The starting design was a 67-residue minibinder that laid one strand alongside a strand of its target, a fungal non-specific serine/threonine protein kinase.

Target sequence: MIDNGVLIKQGAEARIYIAPFLTRKAIVKERFSKSYRHPILDKKLTARRVTQEARCLYKCRRSGLDTPVVYFVDTENSTIYMEYVEGKTVKDILQEQSDDDEETSRLKNEEIANNIGIALANMHAADVIHGDLTTSNLLCRDLTGSLVVIDFGLSYVSILPEDKAVDLYVLERTFTSTHPNSETMFAPILEIYTKKYKDSGPVISKLEEVRLRGRKRSMVG

Starting binder: MSDDDLEFAVYILKKLPDGKYRFVIITDDGDVEVDIDENGEIIDVSGYSPEELEELAKKLFKLVMKQ

Computed backbone of the complex, before any changes:
Amino acid sequence: MIDNGVLIKQGAEARIYIAPFLTRKAIVKERFSKSYRHPILDKKLTARRVTQEARCLYKCRRSGLDTPVVYFVDTENSTIYMEYVEGKTVKDILQEQSDDDEETSRLKNEEIANNIGIALANMHAADVIHGDLTTSNLLCRDLTGSLVVIDFGLSYVSILPEDKAVDLYVLERTFTSTHPNSETMFAPILEIYTKKYKDSGPVISKLEEVRLRGRKRSMVG
Amino acid sequence: MSDDDLEFAVYILKKLPDGKYRFVIITDDGDVEVDIDENGEIIDVSGYSPEELEELAKKLFKLVMKQ
Repeated sequence: MIDNGVLIKQGAEARIYIAPFLTRKAIVKERFSKSYRHPILDKKLTARRVTQEARCLYKCRRSGLDTPVVYFVDTENSTIYMEYVEGKTVKDILQEQSDDDEETSRLKNEEIANNIGIALANMHAADVIHGDLTTSNLLCRDLTGSLVVIDFGLSYVSILPEDKAVDLYVLERTFTSTHPNSETMFAPILEIYTKKYKDSGPVISKLEEVRLRGRKRSMVG
Repeated sequence: MSDDDLEFAVYILKKLPDGKYRFVIITDDGDVEVDIDENGEIIDVSGYSPEELEELAKKLFKLVMKQ
């Protein structure tokens, strides 16, 4: 049990608290045991996921991408203590723009798209795959407006262009399905990504292949 | 303890099979392993680590272990 913690979210994989850590307000992410798995196997798998998340967060942050600072990892309790980021998700920003000033929204969306493109370029240049790259996992900081990538719970390290392309495809599908009024934002995101990530060529080629497989699956099913 | 102390490394605590503990400290220069006994005393360090990392590891251990 997290002392002095306030539970703010309980999902399928983890409980998330706001709690003090030393002198800081922190996010505390505690992963559940899975009762349907053997306890020893479950503990090993959960500890590996927690360690992997922390390593990916650190790797991205040291490569220049804004991610929550990891303060401490307790593998025995499958818990990560990290920076509390004050900000709004890109999902919320886009959904709050309905019937608003179109010029103000357009300018804001151009800024957000530029920042996302740079962030993804930095992440993939560090060979980190996010694994759940949606607009809910992109935050704009309240004080600066700068972009933070959060929730590395499915992240891993990979040099493979296809893995990076799948990351991009998930984001593209998020705009298509959840943000139809902002669907055109993905093109400039991809343009900036290509300019900022020198090894993006093979990734873009794989993205074309991933897109074609998506159309084929849709036709069959 | 300063913000800089927490931003330059990641401190991962795990329990060893013999009941002792290990910090795996992730840094730009590679991982450092610091083994700690049940009383919070450092018993081994794998690799070269600054004294500051070892002191922070002991402080974090005390915090997490209720003492």

All structures and outcomes here were predicted by a structural model and remain unverified by experiment.

Binder Y11 and L13 paired through backbone hydrogen bonds with target V73 and T75. Binder L13, F23, L60 and V64 gathered around target F72, while binder V10 and I26 lay against target Y58. Binder D3, D28 and D31 formed salt bridges with target R24, R62 and R55, respectively. Each round edited the best binder so far, called the parent.

## Round 1: positions 6 and 9

The edits were L to V at position 6 and A to S at position 9. L6 had rested against target R24 and Y71, while A9 grazed target Y58 and V70. Introducing the pair sharply lowered predicted binding, and the parent stayed. V6 had no steady contact, perhaps being too short, and S9 only brushed target Y58.

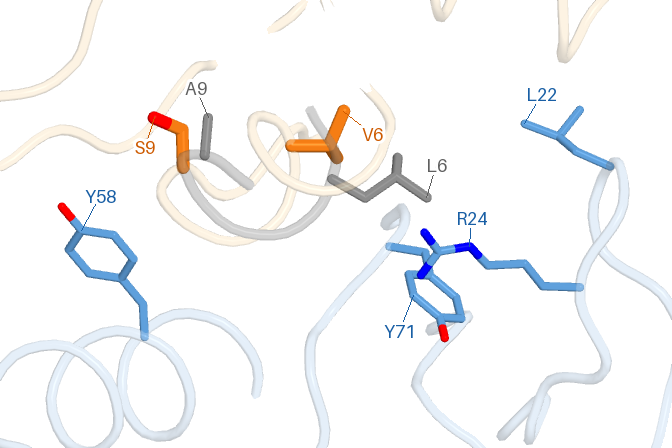
L to V at position 6 and A to S at position 9, with old side chains gray, new ones orange, and target L22, R24, Y58 and Y71 blue. The close-ups each come from a single predicted structure, whose polar contacts are dashed; some don't hold up in repeat predictions, and the text doesn't count them.

## Round 2: positions 26 and 63

Next came I to L at position 26, which touched target R55 and Y58, and L to F at position 63, which touched target L22. The modelled interaction benefited, and this variant became the parent. L26 kept the same partners, while F63 added target F21 and Y81, suggesting that its ring covered this aromatic patch more fully. Binder D3 also traded its salt bridge for hydrogen bonds to target T23. Neither edit was tested alone.

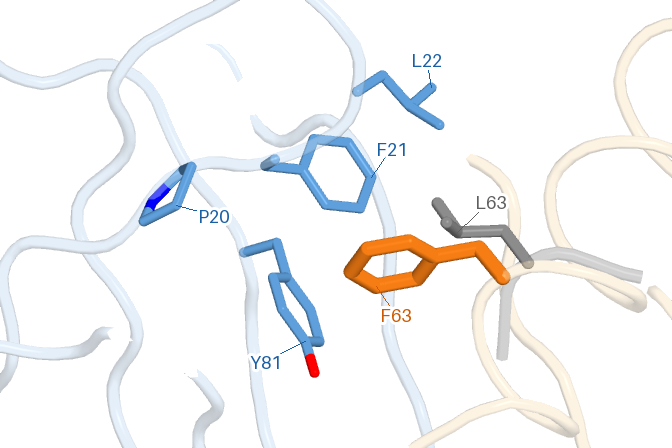
L to F at position 63, beside target P20, F21, L22 and Y81.

## Round 3: positions 11 and 12

This round combined Y to W at position 11 with I to L at position 12. Both old residues met target V73, Y11 by backbone pairing and I12 by packing. As for this pair, the binder ended up with much weaker predicted binding, and the parent stood. W11 added target F72 and L12 added target T51 and T75, while binder F63 lost target Y81. More contacts evidently did not ensure a better fit.

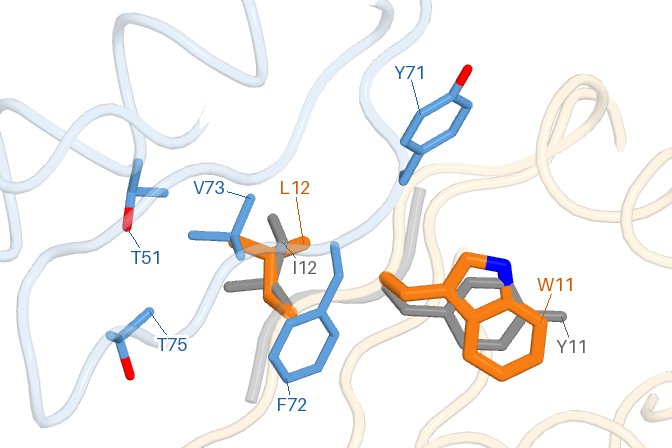
Y to W at position 11 and I to L at position 12, near target T51, F72, V73 and T75.

## Round 4: positions 11 and 26

Y to Q at position 11, paired with target V73, accompanied L to H at position 26, against target R55 and Y58. Introducing them greatly reduced computed binding, and both were dropped. Q11 only skimmed target V73, and H26 target Y58. These more polar residues may have loosened both strand pairing and packing.

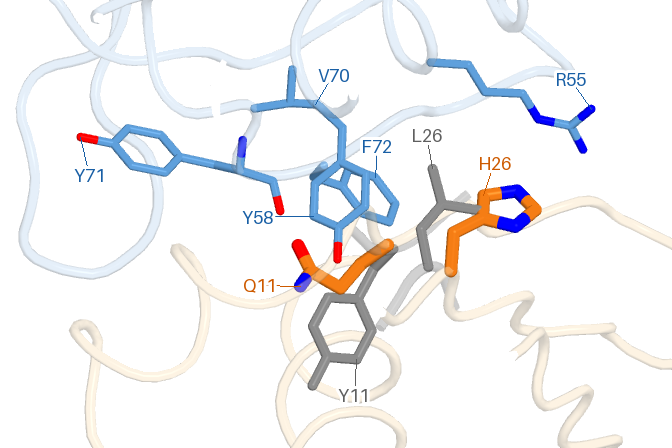
Y to Q at position 11 and L to H at position 26, near target R55, Y58 and F72.

## Round 5: positions 27 and 48

Both edits fell in loops: T to S at position 27, which grazed target Y58, and Y to F at position 48, which had no steady target contact. The predicted interaction suffered badly, and the parent stayed. S27 made a backbone hydrogen bond with target Y58, F48 gained nothing, and binder L6 lost target F21. The contacts offered no clear explanation.

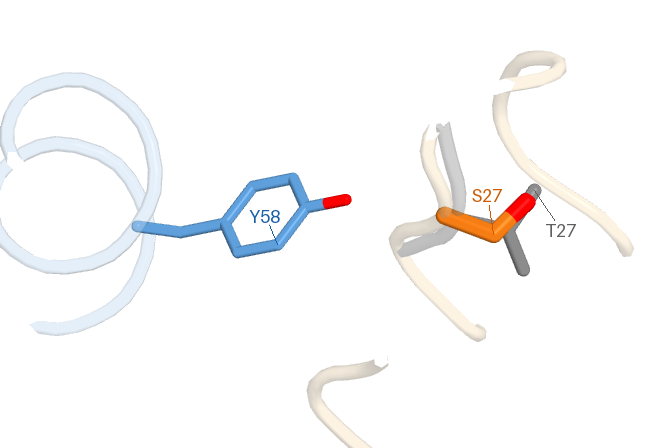
T to S at position 27, beside target Y58.

## Round 6: positions 11 and 28

Y to F at position 11, paired with target V73, came with D to E at position 28, bonded to target Y58 and R62. The binder was predicted to bind about as well as before, so the parent was kept. F11 preserved the pairing and E28 the salt bridge, suggesting that either acid could serve target R62.

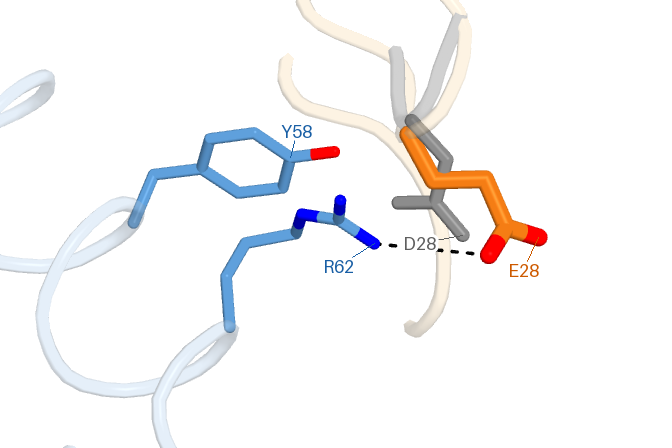
D to E at position 28, beside target Y58 and R62.

## Round 7: positions 6 and 60

The helices received L to Y at position 6, which touched target F21, R24 and Y71, and L to I at position 60, which touched target F21 and F72. Introducing these left predicted binding essentially intact, and neither was adopted. Y6 lost target R24, but both residues kept their aromatic partners, probably because they still offered ample nonpolar surface.

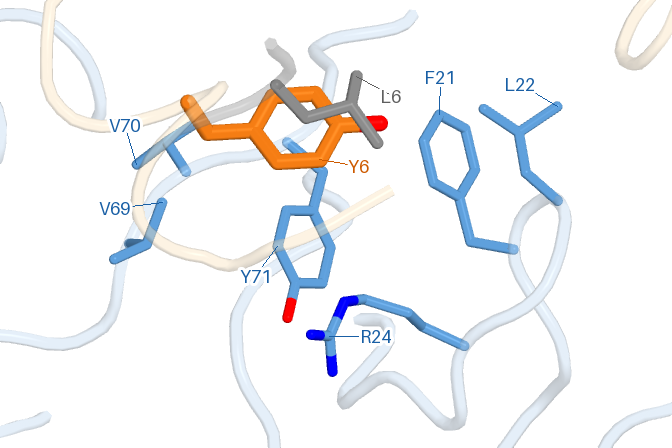
L to Y at position 6, near target F21, R24 and Y71.

## Round 8: positions 12 and 14

The pairing strand took I to V at position 12, against target V73, and K to E at position 14, lightly touching target T75. The modelled interaction suffered greatly, and the parent stood. Contacts were unchanged and did not explain the loss, though reduced bulk or reversed charge might have mattered.

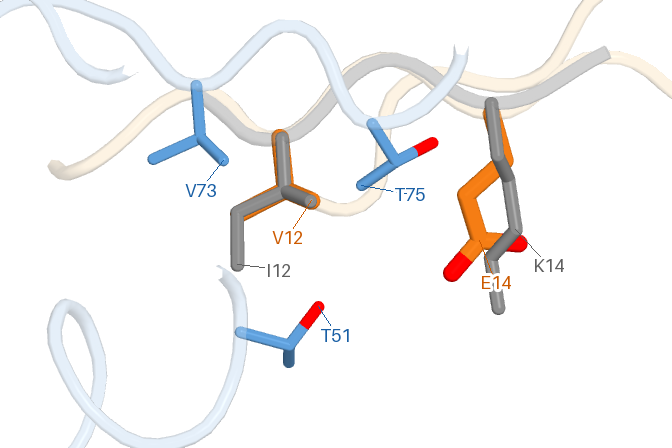
I to V at position 12 and K to E at position 14, near target T51, V73 and T75.

## Round 9: positions 9 and 23

The edits were A to D at position 9, which brushed target V70 and Y71, and F to L at position 23, which leaned on target F72. The binder ended up far worse in predicted binding, and both were discarded. L23 lost steady contact, and D9 only grazed target Y58 and V70. Lost aromatic packing or a charge near nonpolar surface could have been responsible.

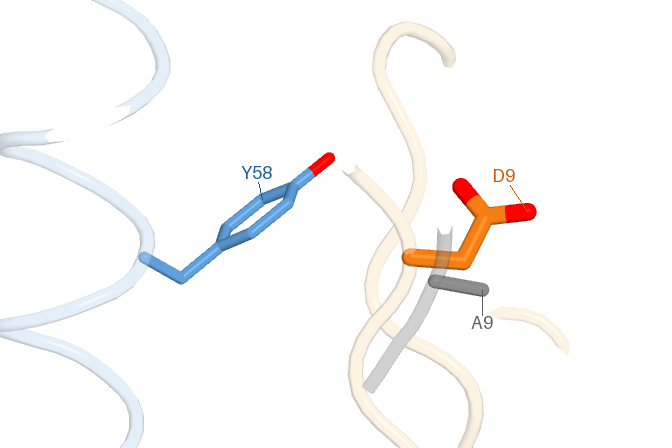
A to D at position 9, beside target Y58.

## Round 10: positions 26 and 60

L to F at position 26, against target R55 and Y58, joined L to M at position 60, against target F21 and F72. Introducing them lowered predicted binding, so the parent remained. Both kept their partners, but binder F63 lost target Y81, hinting that the new shapes disturbed nearby packing.

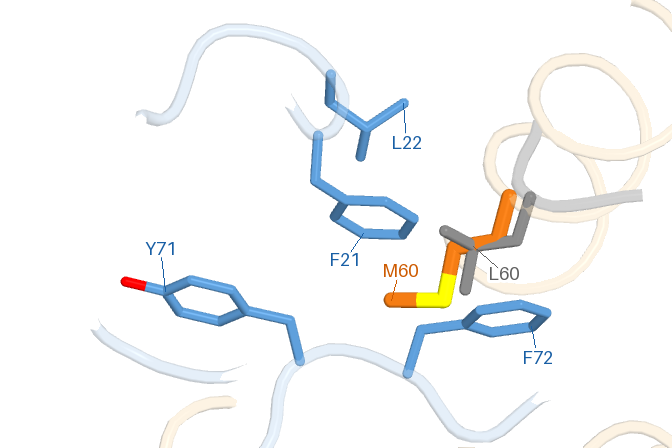
L to M at position 60, near target F21, L22, Y71 and F72.

## Round 11: positions 12 and 26

I to E at position 12, which touched target V73, came with the reversion L to I at position 26, which touched target R55 and Y58. The computed interaction suffered heavily, and neither edit was kept. E12 left target V73 and merely skimmed target T75, while I26 held only target Y58. A carboxylate was probably a poor partner for valine.

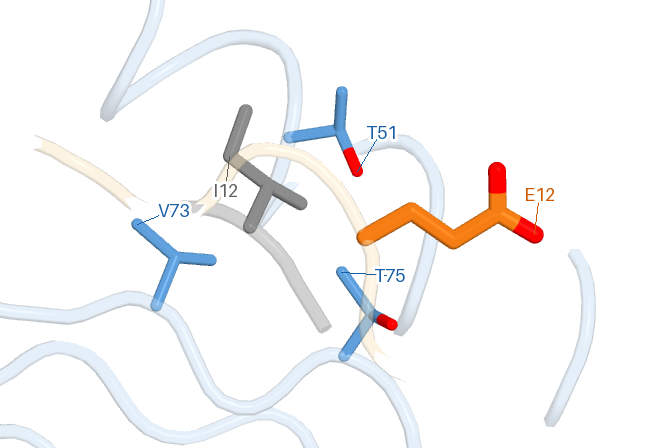
I to E at position 12, near target T51, V73 and T75.

## Round 12: positions 8 and 12

F to I at position 8, which grazed target Y58, accompanied I to V at position 12, against target V73. As for this variant, predicted binding ended up much worse, and the parent stayed. Both contacts persisted, though binder D3 lost its hydrogen bonds to target T23. V12 had now featured in two large losses, suggesting that isoleucine's shape mattered, although neither round isolated it.

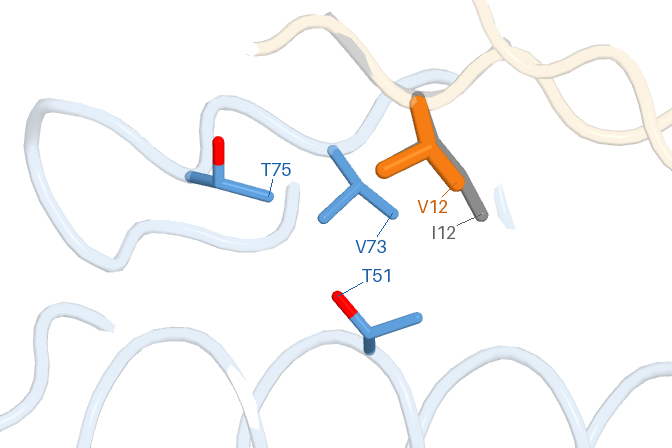
I to V at position 12, near target T51, V73 and T75.

## Round 13: positions 31 and 64

The edits were D to E at position 31, salt-bridged to target R55, and V to A at position 64, against target F72. Introducing them raised predicted binding, making this the new parent. Both contacts survived, and binder F63 now reached target F72. The smaller alanine may have let the helix settle closer, or the longer glutamate may have bridged more comfortably.

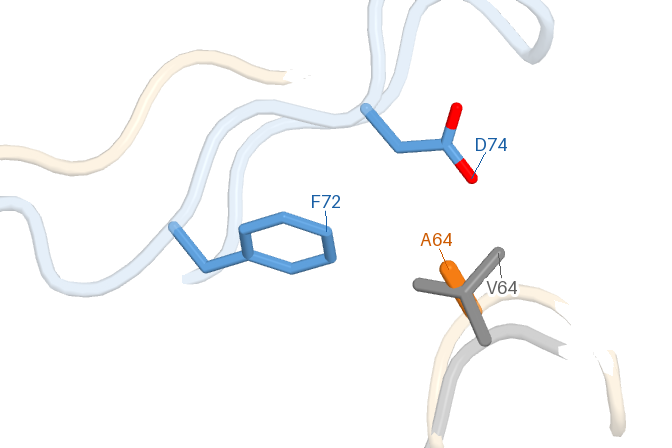
V to A at position 64, beside target F72 and D74.

## Round 14: positions 11 and 14

Y to F at position 11, paired with target V73, joined K to N at position 14, which brushed target T75. The predicted interaction suffered severely, and the parent stood. Yet F11 kept the pairing and N14 gained a hydrogen bond to target T75. Since F11 had been tolerated in round 6, losing the lysine seemed the likelier cause.

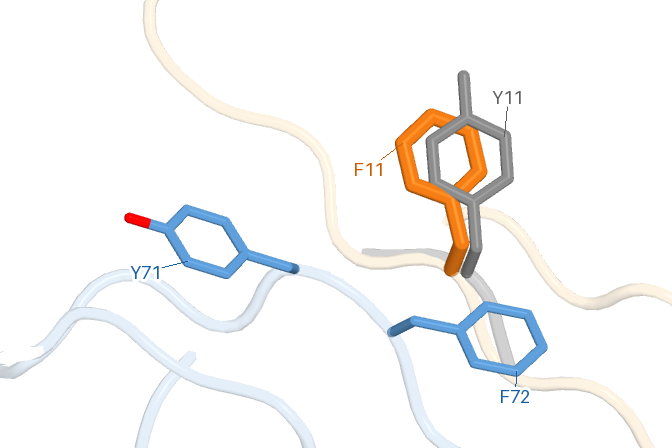
Y to F at position 11, beside target Y71 and F72.

## Round 15: positions 4 and 60

D to Y at position 4, which grazed target R24, came with L to N at position 60, against target F21 and F72. The binder ended up with far poorer predicted binding, and both edits were dropped. It could not be placed reliably, so its contacts were unknown. Polar asparagine plausibly suited the aromatic patch badly.

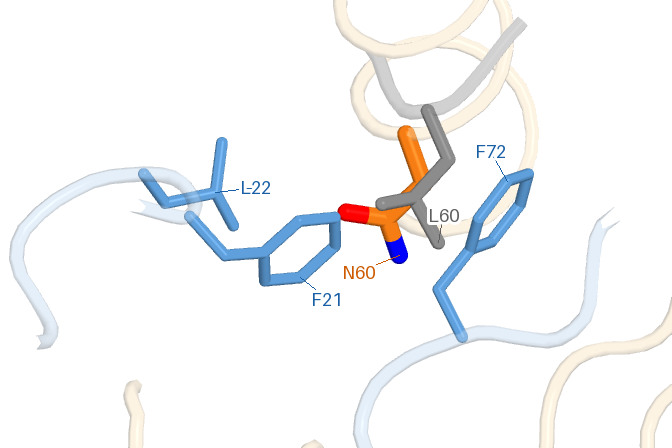
L to N at position 60, with target F21, L22 and F72.

## Round 16: positions 6 and 14

The edits were L to H at position 6, against target F21, R24 and Y71, and K to L at position 14, which skimmed target T75. Introducing them steeply lowered predicted binding, and the parent remained. No trustworthy placement emerged. Losing nonpolar packing at position 6 or positive charge at position 14 would each have fitted earlier rounds.

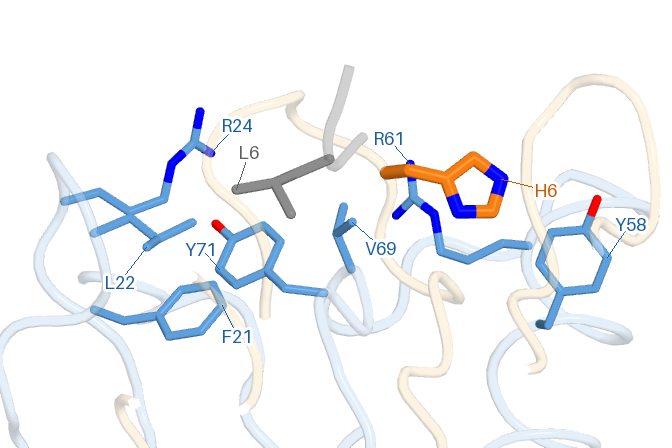
L to H at position 6, laid onto the parent's pose, near target F21, R24 and Y71.

## The resulting design

The best design came from round 13 and was predicted to bind far better than the start. It carried I to L at position 26, D to E at position 31, L to F at position 63 and V to A at position 64.

Final binder: MSDDDLEFAVYILKKLPDGKYRFVILTDDGEVEVDIDENGEIIDVSGYSPEELEELAKKLFKFAMKQ

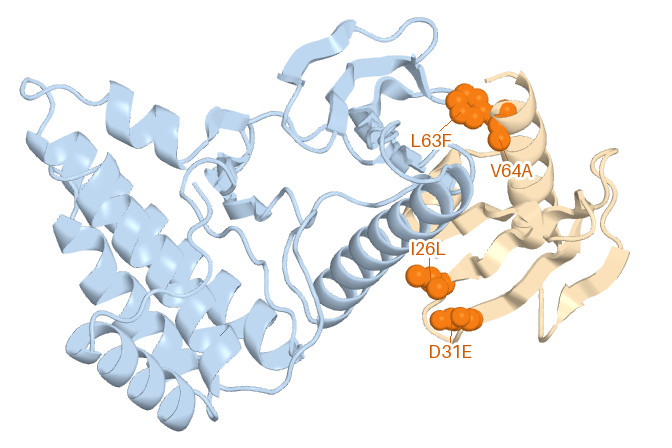
The whole final complex, with the target pale blue, the binder pale orange and side chains differing from the start as orange spheres.

The predictions favored a binder strand whose positions 11 and 13 paired with target V73 and T75, flanked by closely fitted nonpolar side chains. Binder L13, F23, L60 and a small A64 surrounded target F72, and aromatic F63 extended the cover to target F21, L22 and Y81. Binder L6 met target F21 and Y71, binder I12 met target V73, and binder V10 and L26 met target Y58. Acids at binder positions 28 and 31 complemented target R62 and R55.

The predictions also favored keeping binder K14, despite its slight contact, and Y or F at position 11. Although edits always came in pairs, the results argued against polar replacements at binder positions 6, 9, 12, 26 and 60, against smaller side chains at 6, 12 and 23, and against assuming that larger rings at 11 or 26 would help.